The target is holo-[acyl-carrier-protein] synthase from Clostridia: MIYGIGVDTTSVSRIEKSMKSDSFMRRVFGADELCMFEKKNYSAETVAANFAAKEALSKALGCGIMGFSLCEAQALRGENGVPYYKLSGKLEETIKEKKLRCLLSLTHEGGFATAFAVLEEEEN

The starting binder is a nanobody, numbered sequentially along its chain: QVQLQESGGGLVQAGGSLRLSCAASGSTSFYLYAGWYRQAPGKQREFVAISVGGEPSNAGSVKGRFTISRDNAKNTVYLQMNSLEPEDTAVYYCNVRQQGIRYWGQGTQVTVSA

Co-folded model of the target and the binder:
Amino acid sequence: MIYGIGVDTTSVSRIEKSMKSDSFMRRVFGADELCMFEKKNYSAETVAANFAAKEALSKALGCGIMGFSLCEAQALRGENGVPYYKLSGKLEETIKEKKLRCLLSLTHEGGFATAFAVLEEEEN
Amino acid sequence: QVQLQESGGGLVQAGGSLRLSCAASGSTSFYLYAGWYRQAPGKQREFVAISVGGEPSNAGSVKGRFTISRDNAKNTVYLQMNSLEPEDTAVYYCNVRQQGIRYWGQGTQVTVSA
């Protein structure tokens, strides 16, 4: 059963400006994401996609999830570049309590990055 | 101006330990990022250990033998290197990423003899 879906589109140029703020980078992205950005030379497209992934997940859970820090929802890349969420903190606890699975798809084009989040119930 | 000064390199026997230091001066801050990279002769500069957002992350090749830490009062970052092997012989570079720009130190030589 689908619990919820979320979509977010983020401007690459706006993120490129925000990336100059060390406070923004440290508050928004988890350590694994920052390490990934190192390997990708801090591509603004990658950072924007990861920001969009956090917003998409927030929307999929239903607007107004408070106490959810954006760095708790890391958007990482697996084999063949397939994106996935790595969750921590209060967010991870909430997802486990609700018995949900988080799915992620990313794309970017024309100066924008888009993320799709799908929350699936683990039980049929 | 961002200025980084490494120290603590030298010659050590295999199995030994060294502690590298990186002192930052001017307007430099390790708030977002501090990193240690190394470069052996004829090889590309490679990741060793980083601290991002206050969380350490190490390259698999050092297998938990190296630990990055910092002393905010001294504006200094450290690399504690234990159980050194001849393969660890390299120039070790401190670096910081600040306001979207990366800055490197001059490097300190570490030589591990068999």

The site is a mostly helical patch, from target M19 to Y42. At the outset, the binder's Y31 and L32 in CDR1 rest against target D22 and R26, I50 and V52 in CDR2 cover target A31, L34 and C35, and R102 in CDR3 forms a salt bridge with target E38. All structures and binding outcomes here are computed predictions, with nothing measured at the bench. Each step mutates the working design, the best binder so far.

Does the binder bind the target better with L32->V + R97->K?

Result: No, the prediction is far worse. Binder L32 lies against target D22, M25 and R26, and R97 against target Y42. With both shortened, the complex cannot be placed reliably, and we cannot say which mutation is responsible.

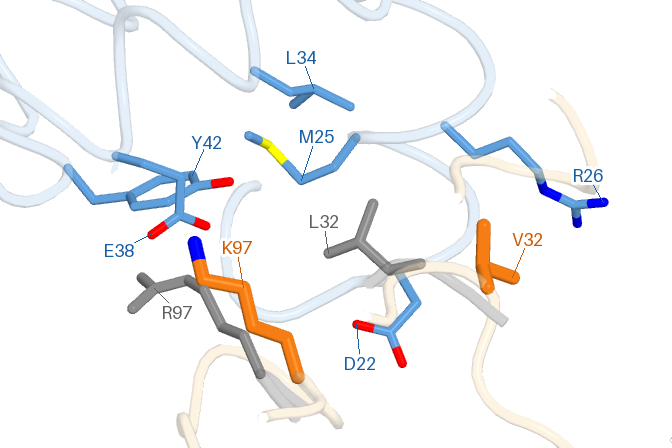
L32->V + R97->K near target D22, M25, R26 and Y42, with old side chains gray, new ones orange and target residues blue. The close-ups each come from a single predicted structure, whose polar contacts are dashed; the text goes by what most predictions agree on, which may be fewer bonds.

Suppose we swap in L32->I + I50->Y. Is that an upgrade?

Result: No, a predicted downgrade. Binder I32 trades target R26 for L34, while Y50 keeps the contact with target C35. Binder F30 reaches R26, but Y31 loses its hold on it and on D22. Branching nearer the backbone at 32 may unsettle the loop.

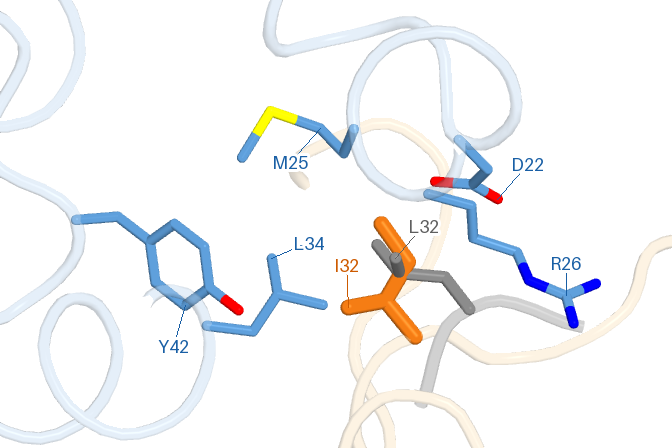
L32->I beside target D22, M25, R26 and L34.

How would you describe the impact of Y31->H + I50->V?

Result: Strongly negative, by prediction. Binder Y31 touches target D22 and hydrogen-bonds to R26 through its backbone, and I50 covers target C35. The smaller pair yields no dependable docking, so there are no new contacts to explain the loss.

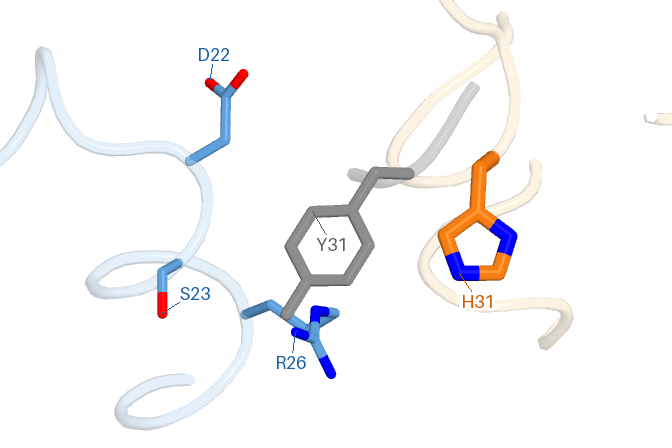
Y31->H near target D22, S23 and R26.

True or false: R97->L changes binding very little.

Result: False; predicted binding deteriorates sharply, and the binder's placement becomes uncertain. Leucine removes the charge and reach of the arginine lying against target Y42. Since lysine also fared badly, though with a partner mutation, arginine's flat guanidinium group may matter.

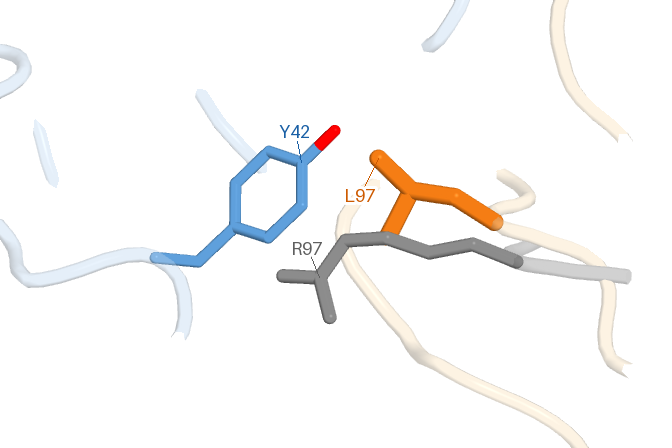
R97->L beside target Y42.

Can you say whether S57->Y + Q99->N is favourable?

Result: Yes, it is predicted to be favourable. Binder S57 only grazes target C35, whereas tyrosine lies against it and hydrogen-bonds to target D32. N99 preserves the backbone hydrogen bond to target D22. Although binder Y31 and I50 lose contacts, the tyrosine's reach plausibly compensates. Both mutations enter the working design.

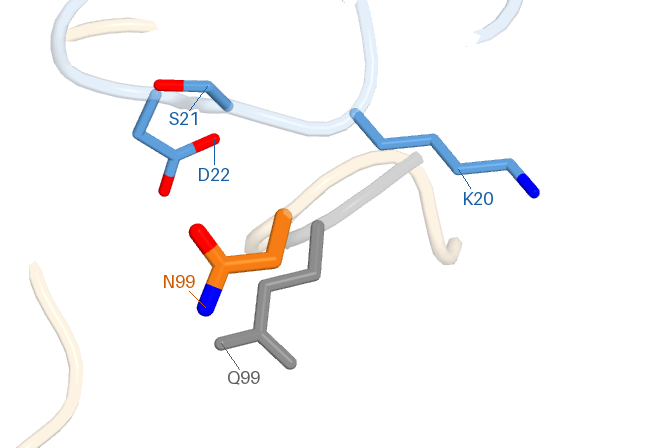
Q99->N beside target K20, S21 and D22.

Does Y33->I make a better binder?

Result: Yes, better in the model, and we keep it. The tyrosine rests on target E38, while isoleucine touches both E38 and Y42. Binder L32 exchanges target M25 for L34, F47 reaches target K39, and I50 regains C35. A compact hydrophobic side chain apparently lets the surfaces settle together.

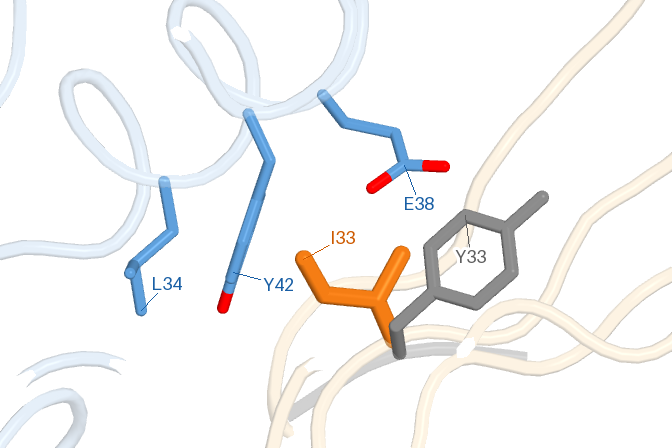
Y33->I among target L34, E38 and Y42.

Suppose we try G100->E. Would binding benefit?

Result: No, it is a large predicted downgrade. Binder G100 skims target M19, K20, D22 and Y42. Glutamate contacts K20 without forming a salt bridge, and binder R97 loses the one it has by now made with target E38. The loop may need glycine's small size or flexibility.

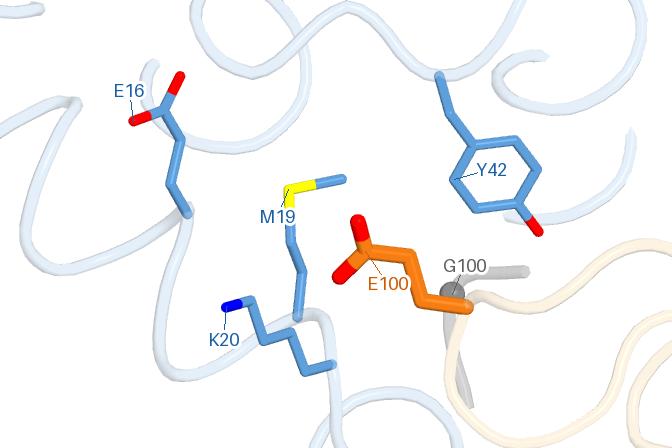
G100->E near target E16, M19, K20 and Y42.

What impact would you expect from N99->R + R102->T?

Result: A strongly negative one, in the prediction. Binder R99 keeps its backbone bond to target D22 but lacks asparagine's bond to that residue's backbone. T102, short and neutral, cannot replace the salt bridge to target E38. The binder shifts, and its I33 leaves E38 and Y42.

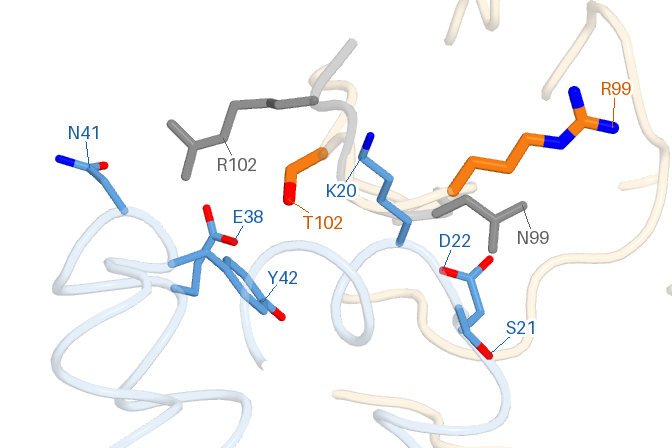
N99->R + R102->T near target D22, E38 and Y42.

True or false: I50->V + N99->T leaves binding much as it is.

Result: False; modelled binding falls steeply. Binder I50 sits against target C35 and E38, which valine scarcely reaches. T99 loses asparagine's hydrogen bonding with target D22, and binder L32 also leaves D22. Either shortened side chain could be the cause.

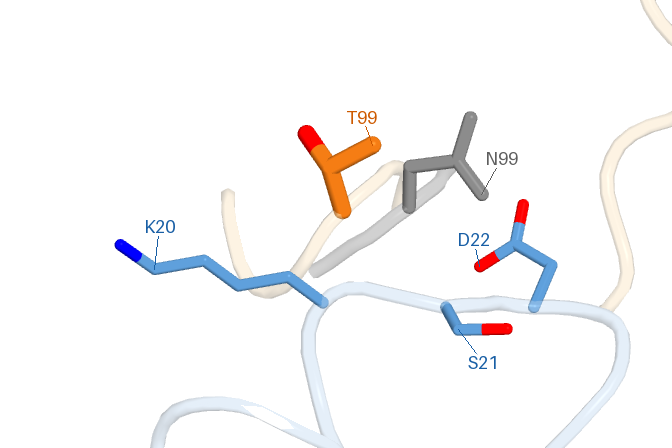
N99->T beside target K20, S21 and D22.

Is L32->W a favourable change?

Result: No, it is computed to be very unfavourable. Tryptophan retains leucine's contacts with target R26 and L34 but loses D22. Binder I33 comes away from target E38 and Y42, and V52 from C35, suggesting that the bulky ring props the interface open.

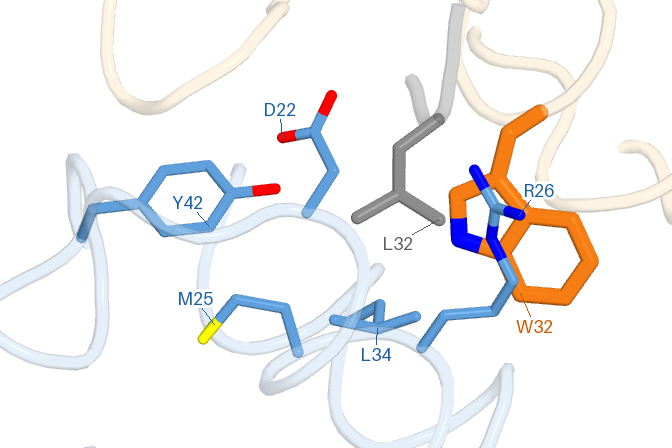
L32->W among target D22, M25, R26, L34 and Y42.

Does the binder do better with I33->D?

Result: No, far worse by prediction. Aspartate hydrogen-bonds to target Y42, but puts a negative charge beside target E38, where isoleucine offered a nonpolar surface. Binder L32 also slips off target D22 and R26. Repulsion probably outweighs the new bond.

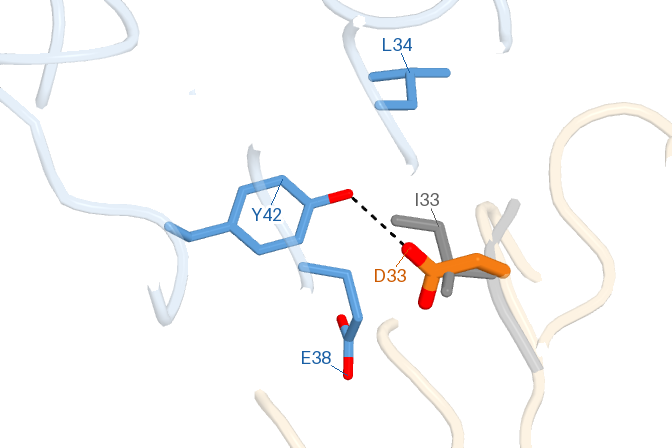
I33->D beside target L34, E38 and Y42.

Suppose we introduce F30->N + G54->E. Is that an upgrade?

Result: Yes, a predicted upgrade, and both carry forward. Binder F30 leans on target R26, whereas N30 hydrogen-bonds to it through the backbone. L32 regains target M25 and I33 reaches target L34. Position 54 has no lasting contact either way, so N30 is the likelier contributor, though it is not tested alone.

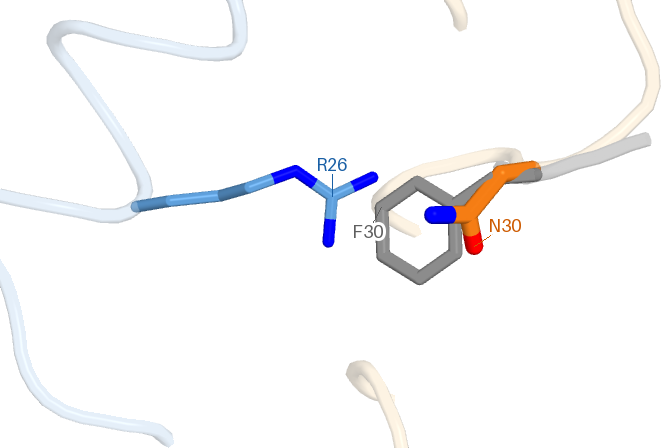
F30->N beside target R26.

How would you describe the effect of Y31->I?

Result: Negligible, most likely, as predicted binding holds about level. By now binder Y31 only brushes target R26, and isoleucine does likewise, though L32 loses target M25. The ring seems dispensable here, but the working design stays unchanged.

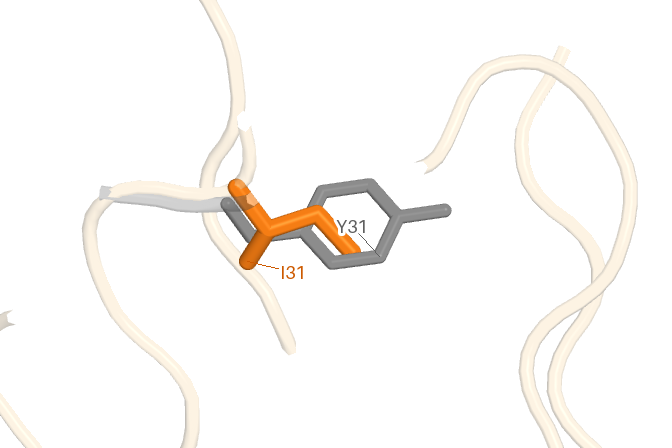
Y31->I, with no target residue close enough to be drawn.

True or false: L32->N + R102->M makes little difference.

Result: False; predicted binding drops heavily, and no trustworthy arrangement emerges. Polar asparagine replaces the leucine nestled among target D22, M25, R26 and L34, while methionine cannot form the salt bridge to target E38. Either loss might be enough.

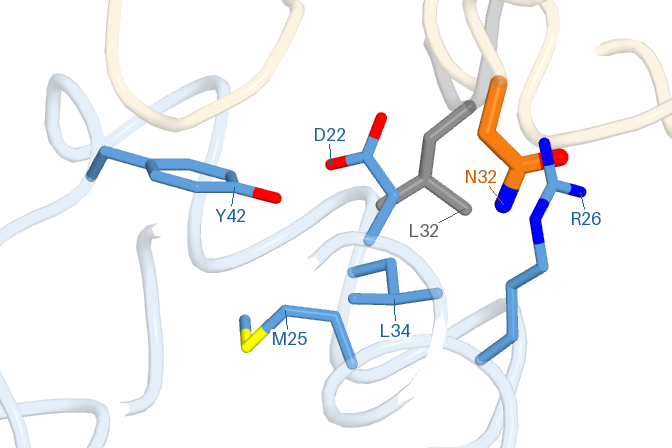
L32->N near target D22, M25, R26 and L34, with the variant laid onto the earlier design's pose.

Would you call N30->W + L32->Y favourable?

Result: No, the model finds it unfavourable. Binder W30 loses the backbone bond to target R26, and Y32 keeps R26 and L34 but gives up D22 and M25. Binder I33 leaves target E38 and Y42, just as with tryptophan at 32, again suggesting crowding.

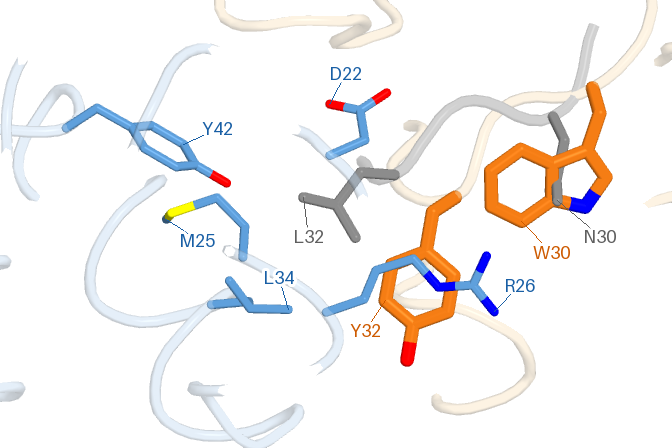
L32->Y + N30->W near target D22, M25, R26 and L34.

Does Y31->H + G100->P improve binding?

Result: No, it is predicted to be worse. Binder H31 stays as peripheral as the tyrosine, while P100 presses on target K20, which glycine only skims. Binder N99 trades its bond to the backbone of target D22 for others to D22 and Y42, and L32 and I33 lose contacts. Rigid proline may be reshaping CDR3.

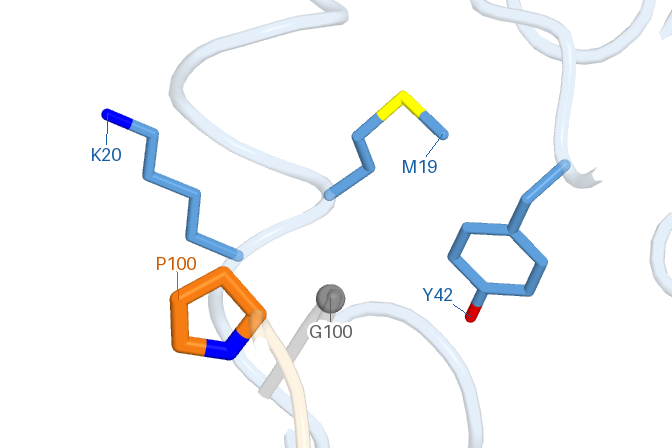
G100->P beside target M19, K20 and Y42.

Suppose we make I50->L. Do we gain anything?

Result: No, the prediction is more of a wash. Leucine keeps the contact with target E38 and adds C35, but binder I33 loses target Y42. These equally sized hydrophobic side chains seem interchangeable, and I50 stays.

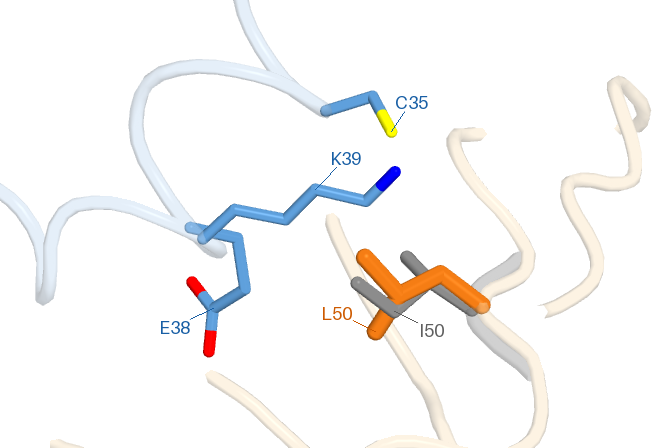
I50->L beside target C35, E38 and K39.

What is the impact of I33->L + G53->D + N58->Y?

Result: Positive, according to the model, and we adopt all three. Where binder G53 has no stable contact, aspartate forms a salt bridge with target R26. L33 keeps target E38 and Y42 but loses L34, position 58 still makes no lasting contact, and I50 gains target K39. The charge pair is the most plausible reason, though it is not isolated.

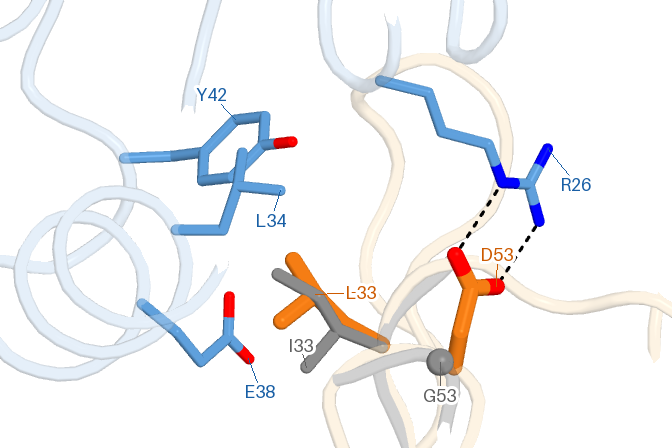
I33->L + G53->D near target R26, L34, E38 and Y42.

True or false: Y57->H has little effect on binding.

Result: False; predicted binding deteriorates. Histidine still touches target D32 and C35, but loses tyrosine's hydrogen bonds to D32 and to the backbone at target A31 and D32. Binder E55 also ends up near the like-charged D32. Tyrosine's length and hydroxyl appear to matter, so it stays.

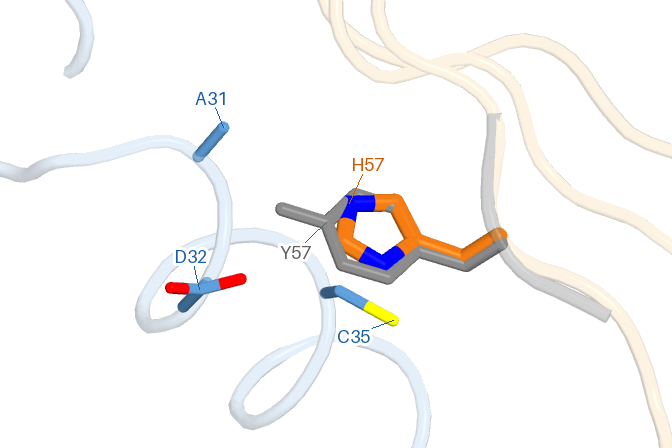
Y57->H beside target A31, D32 and C35.

The best design overall carries F30->N + Y33->L + G53->D + G54->E + S57->Y + N58->Y + Q99->N. It is predicted to bind far better than the start, with a confidently modelled interface.

Its sequence is: QVQLQESGGGLVQAGGSLRLSCAASGSTSNYLLAGWYRQAPGKQREFVAISVDEEPYYAGSVKGRFTISRDNAKNTVYLQMNSLEPEDTAVYYCNVRQNGIRYWGQGTQVTVSA

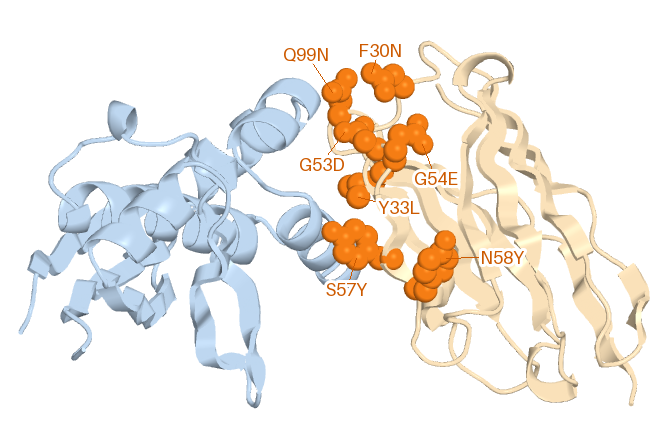
The whole final complex, with the target pale blue, the binder pale orange and side chains that differ from the start as orange spheres.

So what does this target want? The predictions favor medium-sized hydrophobic side chains in the middle of the interface: binder leucine at 32 against target D22, R26 and L34, isoleucine or leucine at 33 against target E38 and Y42, and either at 50 near target E38, with V52 covering target A31, L34 and C35.

Around these, they favor matched polar partners. Binder R97 and R102 pair with target E38, D53 and N30 engage target R26, N99 bonds to target D22, and Y57 reaches the backbone at target A31 and D32. Several of these arrive in combination, so their individual worth is uncertain.

The predictions argue against replacing binder L32 or G100, putting an acid at 33, removing either arginine, or shortening Y57. An extra hydrogen bond is no guarantee either: one from binder Y37 to target E38 recurs in variants predicted to bind worse, usually as the neighbouring contacts come apart.